A nanobody against a barstar family protein

The target was a barstar family protein from Alphaproteobacteria. The site lay across several helices and neighbouring loops, where charged and polar side chains surrounded hydrophobic ones.

Target sequence: MATEYILDGTRITSLETFYDEISRVVIPGHQWGRNLDALNDILRGGFGTPDEGFTIRWTHSAASKEKLSYSETARQLEARLERCHPSNRENVLQKLADARAHVGPTVFDWLDEIISDHGPNGIQRVSNVRLLLE

Starting nanobody: QWQLVESGGGLVQAGGSLRLSCTASGFTSRTLIIGWYRQTAGNEREWVAFIDRDGSTIYADSVKGRFTISRDNAKNTVYLQMNSLKPEDTAVYYCATIYYYSDQVISWGQGTPVTVSS

Backbone model:
């Protein structure tokens, strides 16, 4: 049977608590960069997950989606603006303006995109990761 | 494995135009930003233009008003229309895929050289 990791969406109220649940549930005992690029590295493997792939079952994902919406999205983009390469500043400013206007993708959507990119229809589908939102 | 294939580079006189194409193959790309970077000898690759999954575009100041990025999702292709070309636009142009949330390039094309003669 394929390995399944259960993320309890009631425990995920920010991007940082999402990282906490990845650490606790998916890669216990491993240190990692705790950022979205590092999440891709985890999903590619080498952190104790099965080489043949695995499933992430995100339970109560509607609760997570509510907490990871536009307020959290703006917060994350504000932090990125302070740290991004100058050549990307205009792009980040546009995204931040969108989040403040409650349009465009949210942090929940970013996480869905990242994980799903490792699934059947993604660029990184060789990772063979399934995402189930419940 | 998926890949990015650029085409359309070449030699052109200053004031002229070129159209670059970037076709992605081996995946369905509804969730990625595709963009263009360029590199001159001895320098880092620099961002030129992005188009996101919603069709929103953004440009580096040095190309605003002269370059237009566009996307044909049915062909999984992104175009860079370069008008009013200047000698300083001479570079190798790279297509890249980038996550919406990140400045990190996921993958680069092989590059297509553009030379603008004075």
């Amino acid at each position: 049977m394929a390995t399944e990791y259960i993320l309890d969406g009631t425990r995920i109220t920010s991007l940082e608590t999402f990282y906490d649940e990845i650490s606790r549930v998916v890669i216990p005992g491993h240190q990692w960069g705790r950022n979205l690029d590092a999440l891709n590295d985890i999903l590619r493997g080498g952190f104790g997950t099965p080489d043949e792939g695995f499933t992430i079952r995100w339970t109560h994902s509607a609760a997570s989606k509510e907490k990871l919406s536009y307020s959290e999205t703006a917060r994350q983009l504000e932090a990125r603006l302070e740290r991004c390469h100058p050549s990307n500043r205009e792009n980040v400013l546009q995204k931040l303006a969108d989040a403040r206007a409650h349009v465009g993708p949210t942090v929940f959507d970013w996480l869905d995109e990242i994980i799903s990119d490792h699934g059947p229809n993604g660029i990184q589908r060789v990772s063979n990761v399934r995402l189930l939102l419940e | 494995q998926w890949q990015l294939v650029e085409s359309g580079g070449g030699l052109v006189q200053a004031g002229g135009s070129l159209r670059l194409s970037c076709t992605a193959s081996g995946f369905t790309s509804r969730t990625l930003i595709i963009g263009w970077y360029r590199q001159t000898a001895g320098n880092e690759r620099e961002w030129v233009a992005f188009i996101d999954r919603d069709g929103s575009t953004i440009y580096a100041d040095s190309v605003k008003g002269r370059f237009t990025i566009s996307r044909d999702n049915a062909k999984n292709t992104v175009y860079l229309q370069m008008n009013s070309l200047k000698p300083e636009d001479t570079a190798v142009y790279y297509c890249a895929t980038i996550y919406y949330y990140s400045d990190q390039v996921i993958s680069w094309g092989q590059g297509t050289p553009v030379t603008v003669s004075s």

Every structure and effect described here was computed, and none was measured. Residues are numbered sequentially along each chain, without an antibody numbering scheme. Each mutant was made from, and compared with, the working design, meaning the best so far. At first this was the starting nanobody, which could not be placed reliably on the target.

Mutant 1. The binder's Phe27 to Val in CDR1 was paired with Tyr100 to Asp in CDR3. Neither ring had assignable contacts. The predicted effect was negative. The mutant also lacked a reliable pose, leaving the cause and each mutation's share unknown.

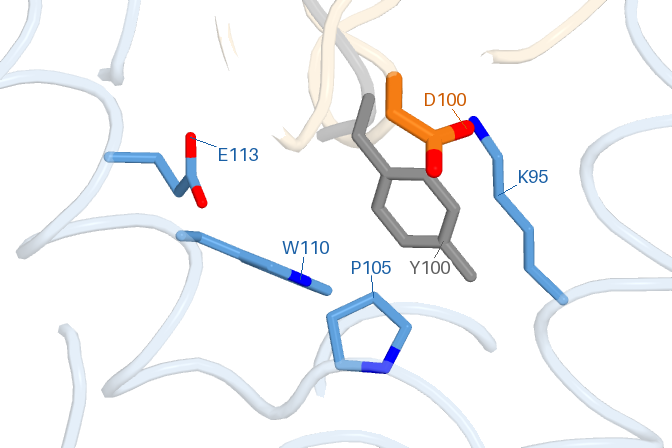
Tyr100 to Asp with target Lys95, Pro105, Trp110 and Glu113, showing the old side chain in gray, the new in orange and target residues in blue. Here and below, any dashes link polar atoms that lie close in one sampled model; the discussion ignores those that don't recur across predictions.

Mutant 2. Arg53 to Trp replaced a positive CDR2 side chain, whose partners were unknown, with a large aromatic one. The predicted effect was neutral, and arginine stayed. The binder's placement remained uncertain.

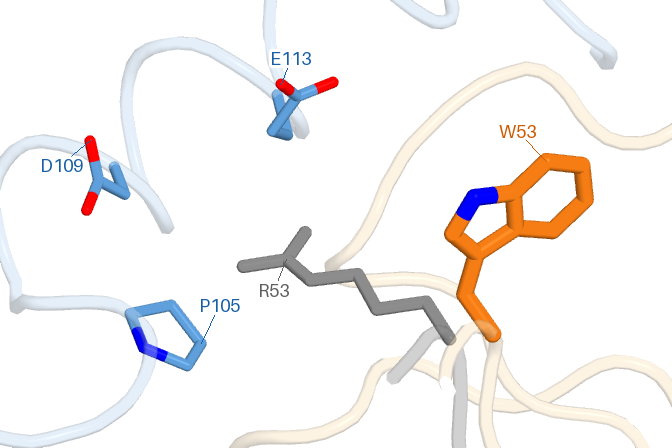
Arg53 to Trp with target Pro105, Asp109 and Glu113.

Mutant 3. Tyr99 to Leu and Gln104 to Glu removed a ring and added a negative charge in CDR3, where contacts were undefined. Together they had a negative predicted effect, with no dependable complex to explain it.

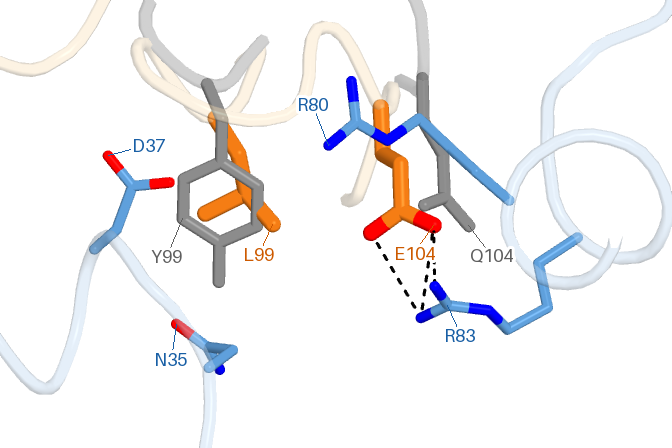
Tyr99 to Leu and Gln104 to Glu with target Asn35, Asp37, Arg80 and Arg83.

Mutant 4. Ile58 to Asn made a hydrophobic CDR2 position polar. The isoleucine had no established partners. The predicted effect came out negative. Useful nonpolar surface may have been lost, but the model was too uncertain to show it.

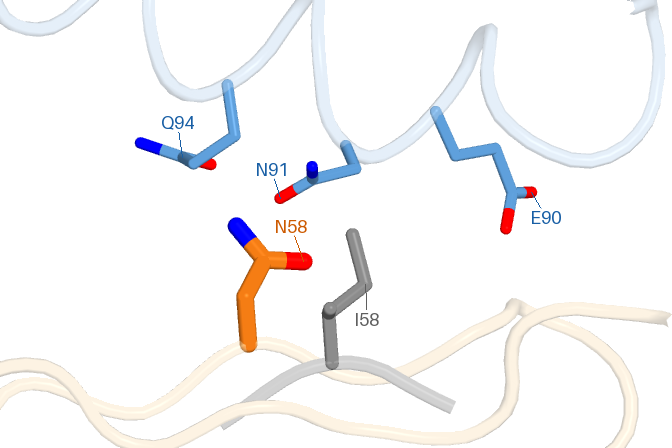
Ile58 to Asn with target Glu90, Asn91 and Gln94.

Mutant 5. Thr31 to Asn exchanged one small polar CDR1 residue, its contacts unresolved, for another. The prediction was essentially unchanged, no clear pose emerged, and threonine remained.

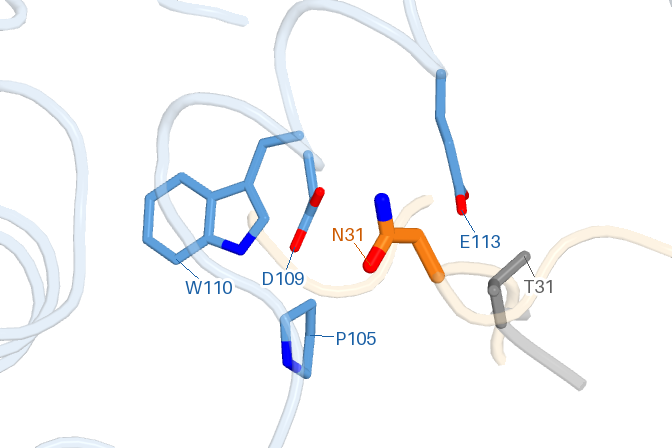
Thr31 to Asn with target Pro105, Asp109, Trp110 and Glu113.

Mutant 6. Ser56 to Arg put a long, charged side chain in CDR2, where serine had no known contacts. The predicted effect was strongly positive, and this became the working design. The binder now took a well-defined pose, with Arg56 against target Val103. Arginine's longer reach may have helped, although that contact alone hardly explained so large a gain.

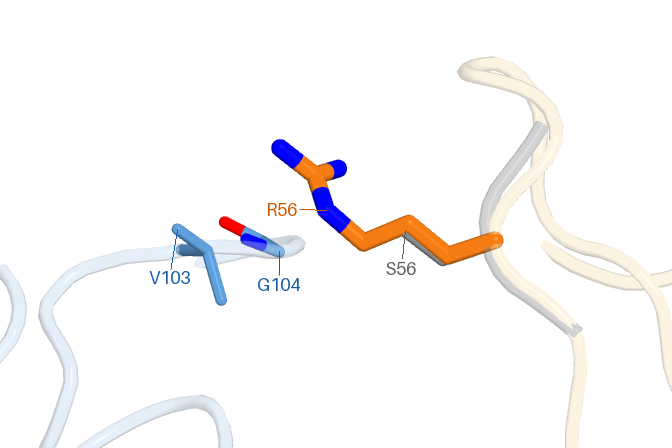
Ser56 to Arg with target Val103 and Gly104.

Mutant 7. Tyr100 to Leu and Tyr101 to Ile replaced adjacent CDR3 rings. Tyr100 had rested on target Lys95, Pro105 and Trp110, with a backbone hydrogen bond to Lys95. Tyr101 had touched target Leu36, Trp110 and Ile114, hydrogen-bonded to Asp37 and made a backbone bond to Arg80. The predicted effect was negative, and the pose became unreliable. Smaller aliphatic groups probably covered the Trp110 patch poorly, though neither mutation could be blamed alone.

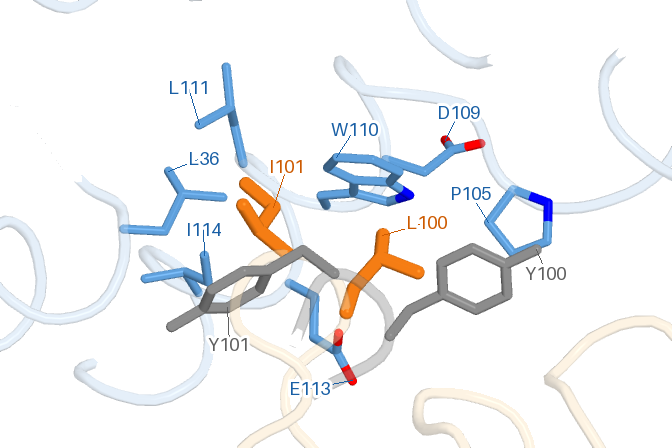
Tyr100 to Leu and Tyr101 to Ile with target Leu36, Pro105, Trp110 and Ile114.

Mutant 8. Asp103 to Gln neutralized a CDR3 residue that had formed salt bridges with target Arg80 and Lys95 and a hydrogen bond with Asn91. This had a negative predicted effect. Glutamine kept the Asn91 bond and lay against Lys95, but both salt bridges vanished and the binder shifted. The two basic residues apparently favored an acidic partner.

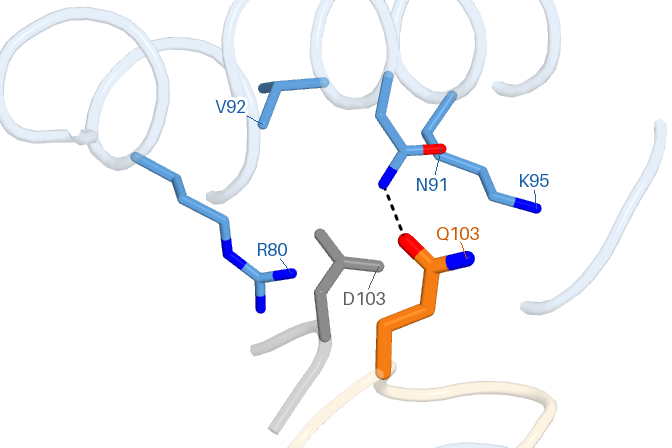
Asp103 to Gln with target Arg80, Asn91, Val92 and Lys95.

Mutant 9. Ile106 to Leu moved the branch point of a CDR3 side chain that had leaned on target Ile123. The predicted effect proved negative. Leucine still touched Ile123, but elsewhere the binder's Leu32 and Tyr101 lost hydrogen bonds to target Glu113 and Asp37, and Arg56 left target Val103. Branching close to the backbone may have helped set the loop's shape.

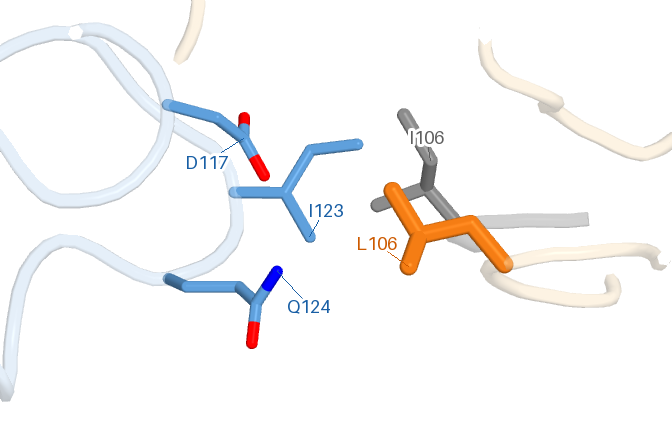
Ile106 to Leu with target Asp117, Ile123 and Gln124.

Mutant 10. The binder's Tyr99 to Leu was tried alone. The tyrosine had hydrogen-bonded to target Asn40, Asp117 and Gln124 and touched Ile114. The predicted effect was neutral, so Tyr99 stayed. Leucine found no lasting partner, but the pose shifted, trading some CDR1 contacts for others, including a salt bridge from Arg30 to target Asp109 in place of Asp112. That rearrangement may have offset the loss.

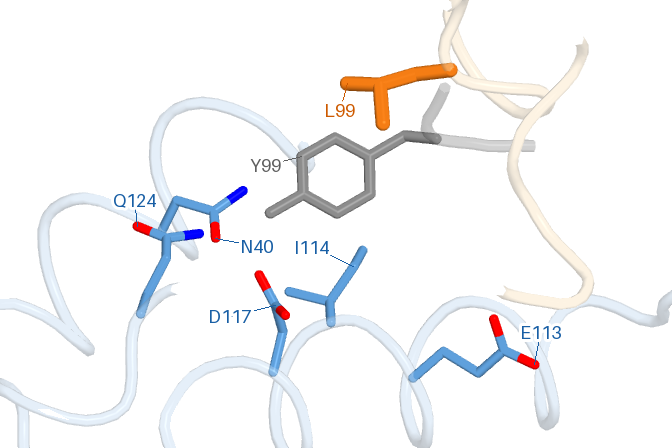
Tyr99 to Leu with target Asn40, Ile114, Asp117 and Gln124.

Mutant 11. Leu32 to Tyr and Ile33 to Leu came together in CDR1. Leu32 had touched target Pro105, Asp109, Trp110 and Glu113, with a backbone bond to Glu113, while Ile33 had only grazed Lys95 and Glu113. The pair's predicted effect was positive, and both were carried forward. Tyr32 lay against Glu113 and hydrogen-bonded to target Asp117, whereas Leu33 just brushed Lys95. A hydroxyl plausibly suited this acidic helix, but neither mutation was tested separately.

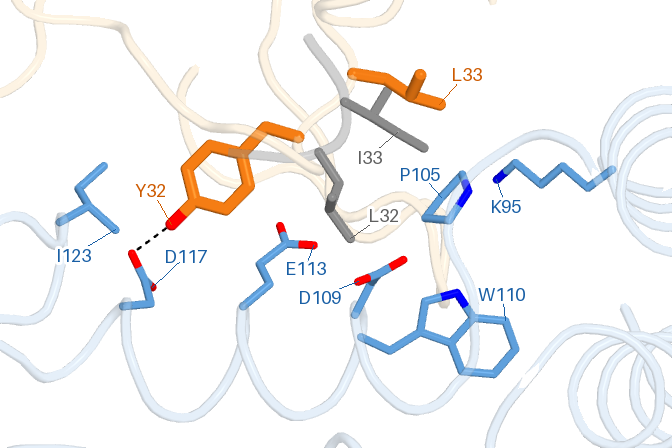
Leu32 to Tyr and Ile33 to Leu with target Lys95, Trp110, Glu113 and Asp117.

Mutant 12. Tyr101 to Phe removed a hydroxyl from CDR3. In the working design, the tyrosine touched target Leu36, Trp110 and Ile114, hydrogen-bonded to Asn40 and made a backbone bond to Arg80. There was no appreciable predicted effect, and tyrosine was retained. Phenylalanine kept the backbone bond and nestled among target Leu36, Gln76, Leu77, Arg80 and Trp110, suggesting that the ring mattered more than the hydroxyl.

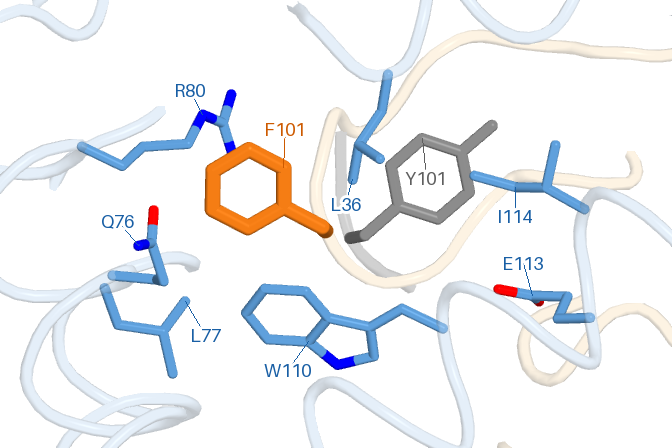
Tyr101 to Phe with target Leu36, Gln76, Leu77, Arg80 and Trp110.

Mutant 13. Ile106 to Thr put a smaller, polar residue at the binder's contact with target Ile123. The predicted effect was neutral, leaving isoleucine in place. Threonine only skimmed target Asp117 and Ile123. Like isoleucine, and unlike leucine, it branches at the beta carbon, so shape may have counted for more than hydrophobic contact.

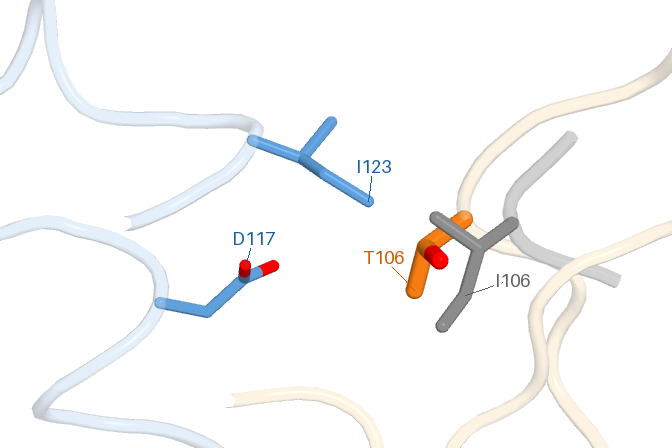
Ile106 to Thr with target Asp117 and Ile123.

Mutant 14. Leu33 to Asn in CDR1 accompanied Ser102 to Val in CDR3. Leu33 had made only glancing contact with target Lys95, as had Ser102 with target Asp37 and Arg80. The predicted effect was large and positive, and both entered the working design. Asn33 hydrogen-bonded to target Glu113, while Val102 scarcely reached Arg80. The pose shifted, bringing the binder's Arg30 against target Ser116, Asp117 and Asn121, while Tyr101 lost target Asn40 and Ile114. Better polar pairing, a stiffer CDR3 or both could have been responsible.

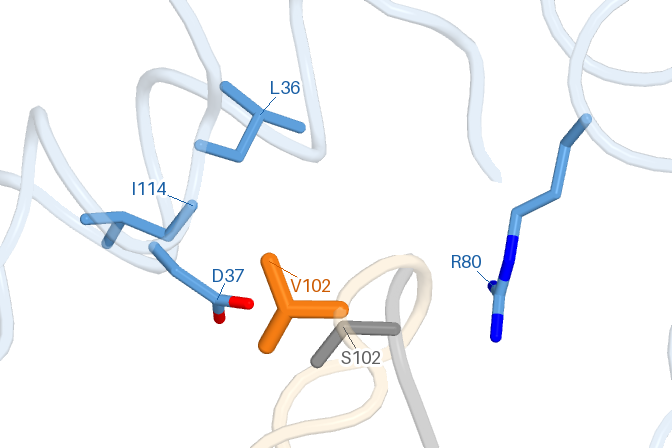
Ser102 to Val with target Leu36, Asp37, Arg80 and Ile114.

Mutant 15. Tyr101 to Phe was repeated in the new working design, where the ring sat against target Leu36, Leu77, Arg80 and Trp110. Again the predicted effect was neutral, and tyrosine stayed. Phenylalanine touched the same residues, further suggesting that the hydroxyl was dispensable.

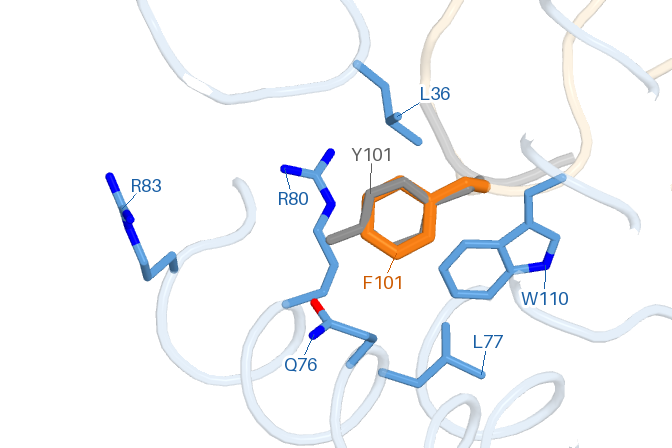
Tyr101 to Phe with target Leu36, Leu77, Arg80, Arg83 and Trp110.

Mutant 14 was the best design overall, ranking far above the start in the predictions. Its net mutations were Leu32 to Tyr, Ile33 to Asn, Ser56 to Arg and Ser102 to Val.

Final nanobody: QWQLVESGGGLVQAGGSLRLSCTASGFTSRTYNIGWYRQTAGNEREWVAFIDRDGRTIYADSVKGRFTISRDNAKNTVYLQMNSLKPEDTAVYYCATIYYYVDQVISWGQGTPVTVSS

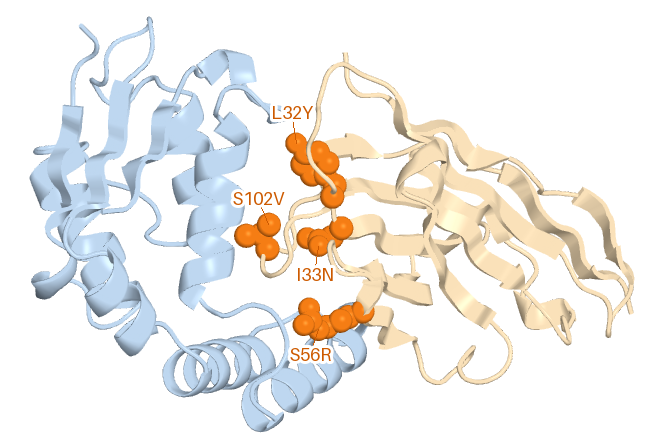
The whole final complex, with the target pale blue, the binder pale orange and side chains differing from the start as orange spheres.

The predictions favored a binder with aromatic rings at positions 100 and 101, covering the patch around target Trp110, and an acid at 103 facing target Arg80. Tyrosine and phenylalanine served about equally at 101, while Tyr99 tolerated leucine despite its hydrogen bonds. In CDR2 they favored arginine at 56, which ended up against target Gly104, and isoleucine at 58, against target Asn91, Gln94 and Lys95. In CDR1, the hydrogen-bond donors Tyr32 and Asn33 met target Asp117 and Glu113, though each arrived with another mutation, Asn33 alongside Val102. Binder position 106 did best with a beta-branched residue.

The binder changes to avoid, on these predictions, were glutamine at 103, asparagine at 58, leucine at 106 and the joint removal of the rings at 100 and 101. Val27 with Asp100, and Leu99 with Glu104, were also disfavored as pairs.